Sequence changes in a nanobody designed against a pyridoxal phosphate homeostasis protein

The target was the pyridoxal phosphate homeostasis protein of Buchnera aphidicola subsp. Schizaphis graminum: MNNININIKIIKKKIQYFLKKNNYPLKKIKIIAVSKNQGIDKIKLAISSGIHEFGENYVQEGIDKIQKLKKYQNIIWHFIGKVQSNKTKIIAENFDWCQTIDREKIAILLNKYREKKSFPMNVLMQINISNEVTKNGICIKNYKKLAKTISLMPNLNFRGIMMMPEVEKKMIKQNDNYKNGNFIFNELKKEYQSIDTLSLGTSFDIENALLFHSNMIRIGRFIFKNQVR

The starting binder was a nanobody (VHH) of 120 residues: QVQLVESGGALVQPGGSLRLSCAASGRTSSIIVIRWYRQAPGKEREWVAYIDYRGNRTLYEDSVKGRFTISRDDARNTVYLQMNSLKPEDTAVYYCAAIINVRGIKTLYWGQGTQVTVSS

The two are predicted to dock like this:
Amino acid sequence: MNNININIKIIKKKIQYFLKKNNYPLKKIKIIAVSKNQGIDKIKLAISSGIHEFGENYVQEGIDKIQKLKKYQNIIWHFIGKVQSNKTKIIAENFDWCQTIDREKIAILLNKYREKKSFPMNVLMQINISNEVTKNGICIKNYKKLAKTISLMPNLNFRGIMMMPEVEKKMIKQNDNYKNGNFIFNELKKEYQSIDTLSLGTSFDIENALLFHSNMIRIGRFIFKNQVR
Amino acid sequence: QVQLVESGGALVQPGGSLRLSCAASGRTSSIIVIRWYRQAPGKEREWVAYIDYRGNRTLYEDSVKGRFTISRDDARNTVYLQMNSLKPEDTAVYYCAAIINVRGIKTLYWGQGTQVTVSS
């Protein structure tokens, strides 16, 4: 029995308990294992424990893992780092999802370099709800224009939005951010039929993300750490 | 919901010409993009040509530019690939593929392929 298997079971139990306790629909919540800085052996253990979707923050590290794990036919790779313009070709050629579109230039470039792939790329728009200049994501005042641009890209599937937690923020402010995120998500669902994914929450704030109807959770260190009871 | 049937593959001498057809049936009004791919024996499937239905934009792989032309006939729900100046390295099974809007999600559909052989 490995610690990764136990950690995954704990996370799944915590999610199911929250949904049941709050009378939410028993809908499957996607768990994205954030595998940055993790070796291939730990990723294989996560796969054997029922994880099929992985998030990578760094392009070269991610590509090395995708290549080495190519024999596993059912792995879905998410790019969850900041997209640099000069890395868009590599990202579009190798990843199934990009959760971090935050400007029109990135959407256009990803679409261009995805033209030659068989399957469209699934994408999320990253929202910067706090409006801090140093934070990644499109500001709340400009999201509608970016959403329209993404929706017109024939080689992208516009699936919804992603937000990062405010690590140094108080819980009260974090609740307001996720509430606003859920509001934006529902507004986009009214306009675009493709919108079905709200990527909120990490191991740090799973219950708060679920409270505001997240259906995709990104979990890193908690899955891969060695010391779990 | 969409079926794609390729036809027109044949044995042809180098320098010859061939026109492939991709006939679409079913929910053809939802087609966004048609692409041609080819797969030579022992090789991975590679992209050849692209037509965007919304803007009628066409794109070609570098090795076929100037020799291949993709076009469409909306009345017949058919996309053509005109292949001129054929070379032995063009020998492959040619597939058409459509990207279709299914309830807002772009989904890929494949045809079964047609064999093109270029040899003396």

The site on the target comprised the helix and loop from Arg114 to Pro120, much of the stretch from Ser151 to Arg159, and the loop residues Gln193 and Ser194. Numbering runs sequentially along each chain and follows no antibody scheme. All structures and binding effects described here were computed, not measured in a laboratory. Each round made several replacements in the running best, initially the starting nanobody, which could not be placed reliably on the target.

1. For binding to the target, Tyr50→Asn, Arg57→Lys and Lys106→Tyr were predicted to be probably detrimental. The first two lay in the binder's second complementarity-determining region (CDR2) and the last in CDR3. Neither design had a trustworthy pose, so contacts could not explain the difference. The starting design remained the running best.

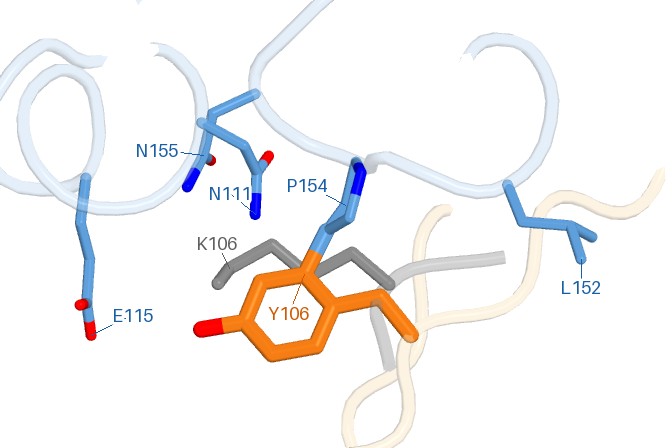
Lys106→Tyr, with the old binder laid onto the new pose, showing the old side chain in gray, the new in orange, and target residues including Glu115, Pro154 and Asn155 in blue. Each close-up shows one of several predicted models, with close polar atoms joined by dashes; some don't hold up in repeat predictions, and the text doesn't count them.

2. The binder was altered by Arg54→Ile, Arg103→Gly and Leu108→Pro. Its predicted grip was thereby greatly tightened, and a definite pose emerged. Ile54 in CDR2 rested against target Pro154, while in CDR3 Pro108 met target Phe119 and Gly103 grazed target Gln193. Nonpolar side chains suit proline and phenylalanine rings, and shedding arginines may have eased the approach to a site rich in basic residues. No single replacement could be credited, and all three were carried forward.

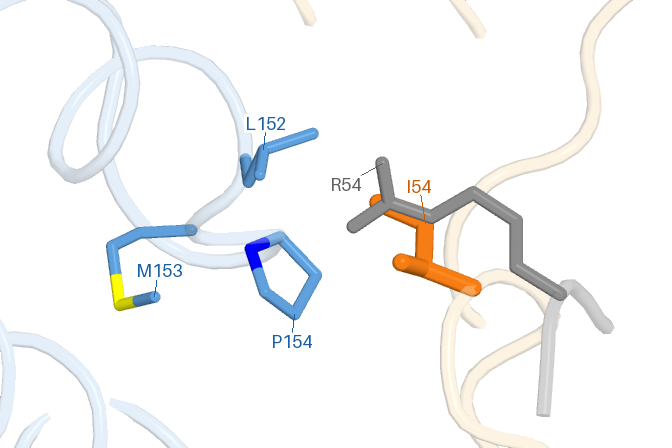
Arg54→Ile with target Leu152, Met153 and Pro154.

3. Under Ser29→Asp, Asp52→Asn and Ile99→Thr, the modelled interface became stronger. Position 29 in CDR1 made no lasting contact either way. In CDR2, Asn52 only brushed target Pro154, where the aspartate had packed. In CDR3, Thr99 exchanged isoleucine's packing on target Pro120 for light contact with target Ser118, Pro120 and Pro154. Binder Lys106 now reached target Pro120 and hydrogen-bonded to the backbone of target Met153, and binder Pro108 gained contact with target Ser118. Less charge and bulk beside the target's prolines perhaps let neighboring residues settle. This design became the running best.

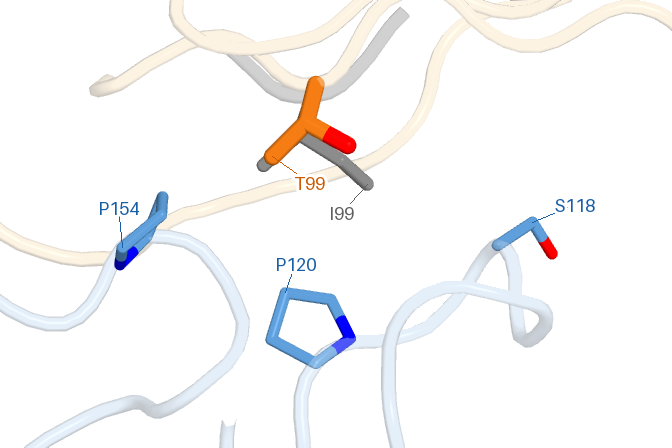
Ile99→Thr with target Ser118, Pro120 and Pro154.

4. Following Tyr50→Glu, Arg57→His and Pro108→Thr, the complex showed severely impaired predicted binding, and its pose became uncertain. Binder Tyr50 had lain against target Glu115 and hydrogen-bonded to target Asn155, binder Arg57 had formed a salt bridge with that same glutamate, and binder Pro108 had covered target Ser118 and Phe119. Placing an acid beside the glutamate while removing its positive partner plausibly turned attraction into repulsion. Nothing was kept.

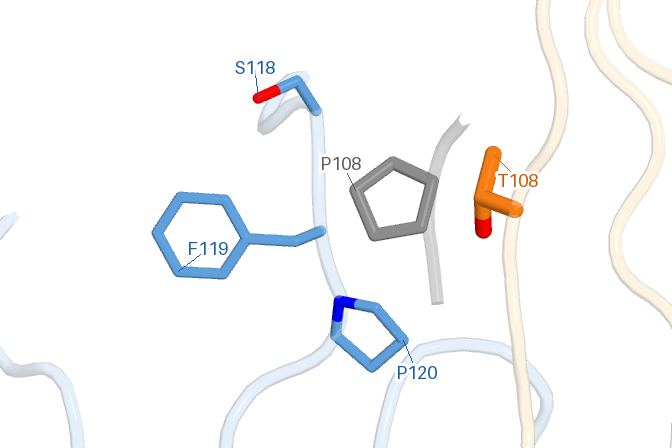
Pro108→Thr with target Ser118, Phe119 and Pro120.

5. For predicted binding, Tyr50→Leu, Gly104→Tyr and Pro108→Gln were highly detrimental. Leu50 still touched target Glu115 but lacked a hydroxyl to bond with target Asn155. Gln108 bonded to the backbone of target Ser118 but left target Phe119. In CDR3, Tyr104 pressed on target Gln193 and Ser194, which glycine had only skimmed. Binder Arg35 also lost its hold on target Lys117, suggesting that the new contacts came at the cost of a better arrangement. The design was dropped.

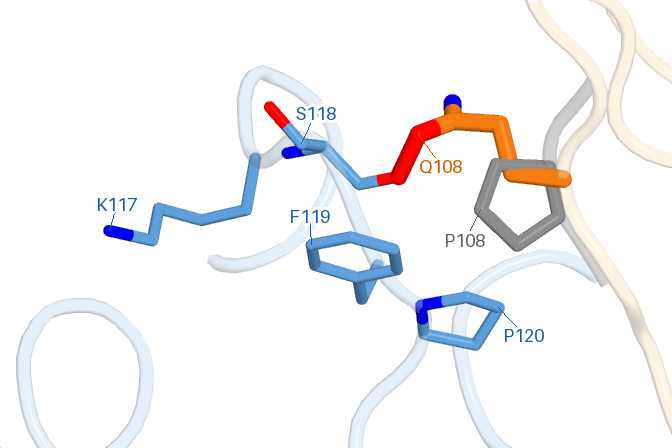
Pro108→Gln with target Lys117, Ser118, Phe119 and Pro120.

6. The binder received Arg57→Gln, Asn101→Asp and Gly103→Arg, and its computed grip was greatly loosened. Neutral Gln57 gave up the salt bridge and scarcely reached target Glu115. Position 101 in CDR3 stayed out of steady contact. Arg103 leaned on target Gln193, but binder Ile105 left target Arg159 and binder Lys106 stopped packing on target Asn157. Either the missing charge pair or the shifted CDR3 contacts could have been responsible. The running best stood.

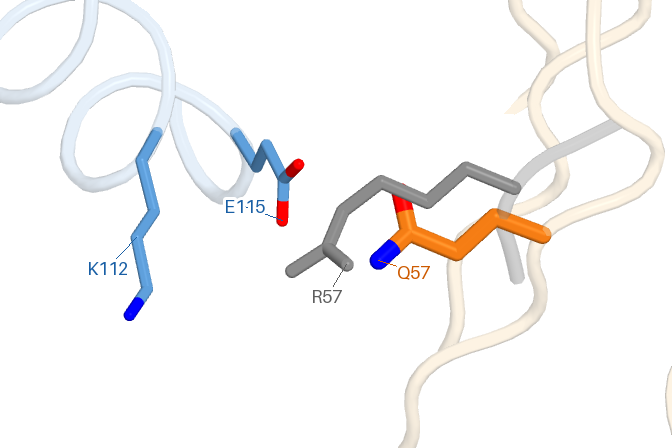
Arg57→Gln with target Lys112 and Glu115.

7. Under Gly55→Asn, Thr99→Ile and Gly103→Lys, the predicted interface became much weaker. Position 55 in CDR2 had no stable contact before or after, and Lys103, like glycine, only grazed target Gln193. Ile99 regained its packing on target Pro120, while binder Arg35 and Tyr37 lost hydrogen bonds to the backbone of target Lys117 and Lys116, respectively. Extra bulk at position 99 may have held that target loop away. The replacements were discarded.

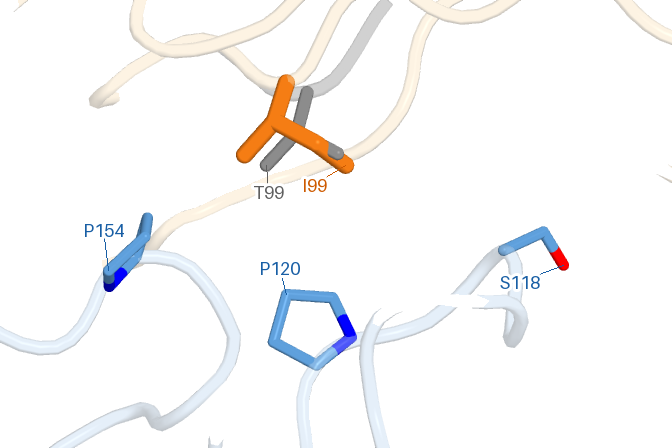
Thr99→Ile with target Ser118, Pro120 and Pro154.

8. Following Arg35→Ser, Gly103→Gln and Pro108→Asn, modelled binding was sharply impaired, with no dependable pose. Arg35 in CDR1 had hydrogen-bonded to target Asn155 and to the backbone of target Glu115 and Lys117. Serine was probably too short to span that network, although the binder had also given up the proline against target Phe119 and the glycine near target Gln193. The running best was unchanged.

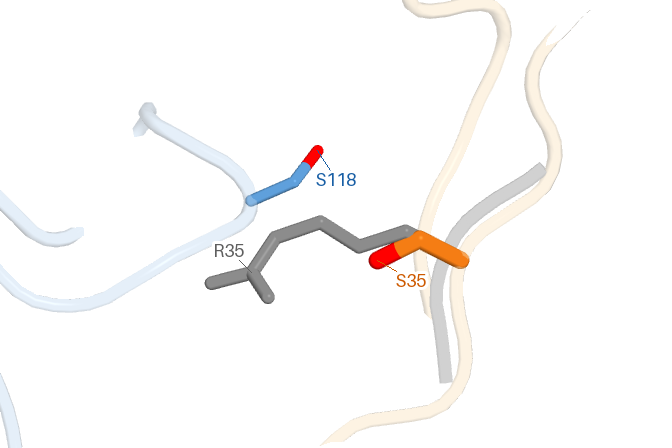
Arg35→Ser with target Ser118, the old binder laid onto the new pose.

9. For binding to the target, Thr99→Val, Ile100→Val and Thr107→Ile were computed to be detrimental. CDR3 positions 100 and 107 made no persistent contact in either design. Val99 packed against target Pro120, but binder Arg35 no longer rested on target Lys117, and binder Lys106 lost its bond to the backbone of target Met153. Valine is about the size of threonine, so polarity at position 99 may have mattered as well as bulk. None was retained.

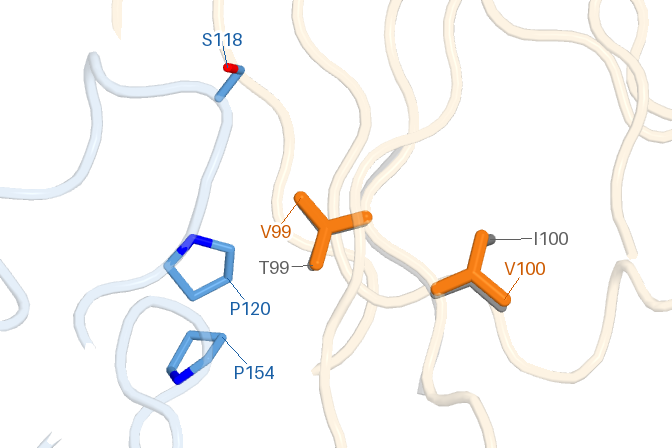
Thr99→Val and Ile100→Val with target Ser118, Pro120 and Pro154.

10. The binder was altered by Tyr50→Glu, Gly103→Gln and Ile105→Tyr. Its expected grip became far looser, and it could no longer be positioned with confidence. As in round 4, an acid replaced the tyrosine beside target Glu115, where repulsion seemed likely. Ile105 in CDR3 had fitted against target Arg159 and Ser194, a space that perhaps did not suit an aromatic ring. The design was set aside.

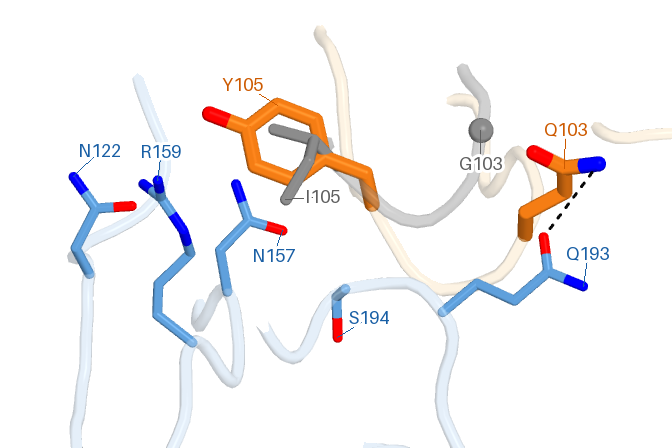
Ile105→Tyr and Gly103→Gln with target residues including Arg159, Gln193 and Ser194.

11. Under Ile32→Leu, Arg57→Gln and Gly103→Arg, the computed interface became weaker. Leu32 in CDR1 kept isoleucine's contact with target Pro154, and binder Val33 joined it there. Gln57, however, lost target Glu115. Arg103 packed on target Gln193 while binder Ile105 parted from target Arg159. These losses echoed round 6, casting suspicion on the two shared replacements. The round 3 design remained the running best.

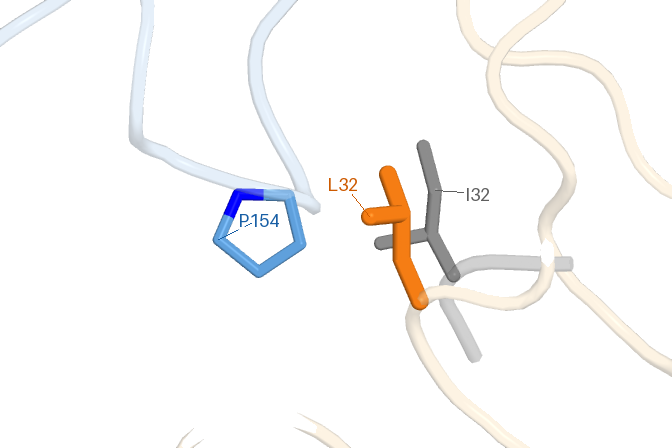
Ile32→Leu with target Pro154.

12. Following Ile32→Leu, Ile34→Val and Thr107→Leu, the complex showed improved predicted binding. Leu32 again sat against target Pro154 and binder Val33 again gained contact there, this time with binder Arg57 and Gly103 intact. Fuller nonpolar cover of the proline ring was a plausible cause. Positions 34 in CDR1 and 107 in CDR3 had no steady contact before or after, but might have helped by shaping their loops. All three entered the running best.

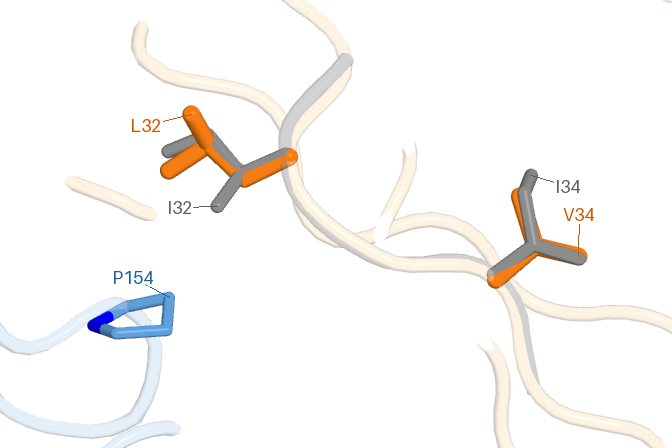
Ile32→Leu and Ile34→Val with target Pro154.

13. For modelled binding, Arg35→Thr, Leu59→Lys and Ile105→Gln were strongly detrimental, leaving no credible pose. Threonine, like serine earlier, presumably could not reproduce arginine's hydrogen bonds to the target backbone. Leu59 in CDR2 had lain against target Glu115, and Ile105 against target Arg159 and Ser194. A lysine near that glutamate might seem attractive, but it did not rescue this combination, which was dropped.

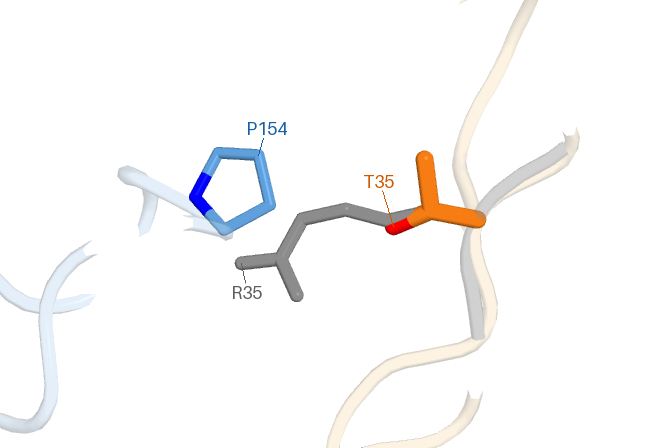
Arg35→Thr with target Pro154, the old binder laid onto the new pose.

14. The binder took on Gly55→Asn, Arg57→Asp and Thr99→Ile, and its predicted grip was greatly loosened. Asn55 stayed clear of the target, Asp57 forfeited the salt bridge to target Glu115, and Ile99 again pressed on target Pro120. As in rounds 7 and 9, binder Arg35 lost its packing on target Lys117. New backbone hydrogen bonds from binder Gly104 to target Gln193 and Ser194 evidently did not compensate. The running best held.

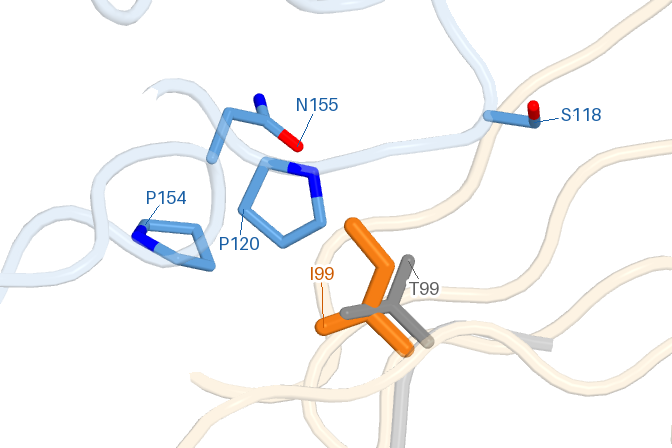
Thr99→Ile with target Ser118, Pro120, Pro154 and Asn155.

15. Under Tyr50→Lys, Gly103→Ser and Gly104→Asn, the modelled interface became far weaker, and the pose was unresolved. Tyr50 had offered a broad ring to target Glu115, for which a positive charge may have been a poor substitute. Both glycines had lightly touched the target around Gln193, and their backbone freedom perhaps helped CDR3 turn there. These replacements were not kept.

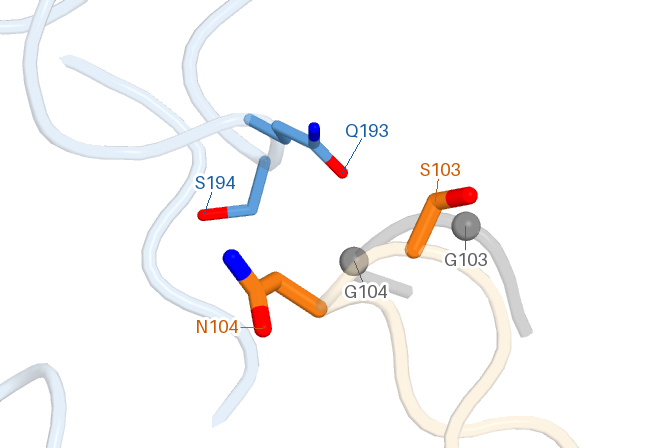
Gly104→Asn and Gly103→Ser with target Gln193 and Ser194.

16. Following Arg57→Asp, Gly103→Arg and Leu107→Thr, the complex showed impaired predicted binding. Asp57 lost contact with the like-charged target Glu115, Arg103 merely brushed target Gln193, and position 107 still had no stable partner. Binder Trp47 gained contact with target Glu115, but the missing salt bridge probably outweighed it. The running best stayed in place.

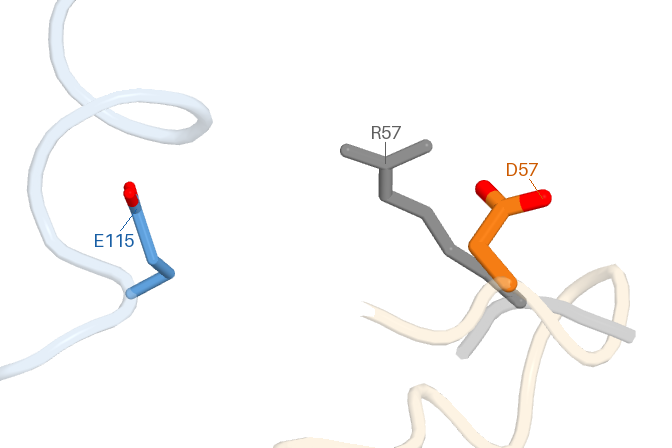
Arg57→Asp with target Glu115.

The best design overall came from round 12 and was predicted to bind far better than the start. It carried Ser29→Asp, Ile32→Leu, Ile34→Val, Asp52→Asn, Arg54→Ile, Ile99→Thr, Arg103→Gly, Thr107→Leu and Leu108→Pro, and its interface was modelled with confidence.

Its sequence was: QVQLVESGGALVQPGGSLRLSCAASGRTDSILVVRWYRQAPGKEREWVAYINYIGNRTLYEDSVKGRFTISRDDARNTVYLQMNSLKPEDTAVYYCAATINVGGIKLPYWGQGTQVTVSS

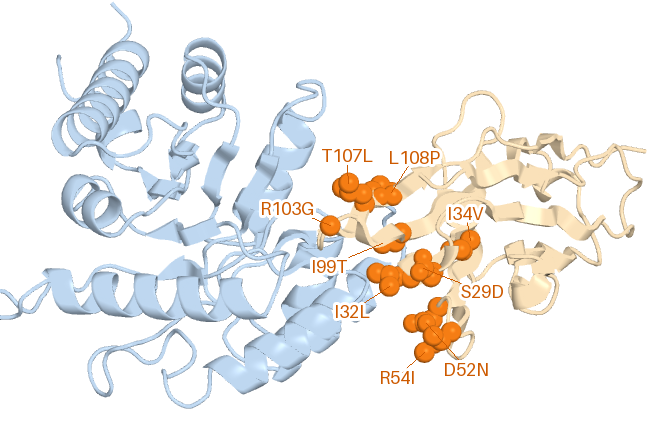
The whole final complex, with the target in pale blue, the binder in pale orange and the side chains that differ from the start as orange spheres.

Because replacements always came in groups, the preferences at individual positions remain inferences. Around target Glu115, the predictions favored a binder with arginine at 57 for a salt bridge, supported by aromatic Tyr50 and aliphatic Leu59. The target backbone from Glu115 to Ser118 called for far-reaching hydrogen-bond donors, supplied by binder Arg35 and framework Tyr37. The binder's framework Trp47 and Trp110 added packing against target Lys116 and Ser118, respectively.

On the target's rings, the predictions favored nonpolar cover, with binder Leu32 and Val33 on target Pro154 and binder Pro108 on target Phe119. In CDR3, Ile105 supplied packing against target Arg159 and Ser194, and the long Lys106 bonded to the backbone of target Met153 and Leu156. Small residues were preferred nearby, namely polar threonine at 99 and glycine at 103 and 104.

The predictions disfavored designs with acids at binder positions 50 or 57, short side chains at 35, isoleucine or valine at 99, polar residues at 105 or 108, or anything larger than glycine at 103 and 104. Closer packing at one position repeatedly came with lost contacts elsewhere, so the favored designs were those that preserved the salt bridge and the hydrogen bonds to the target's backbone.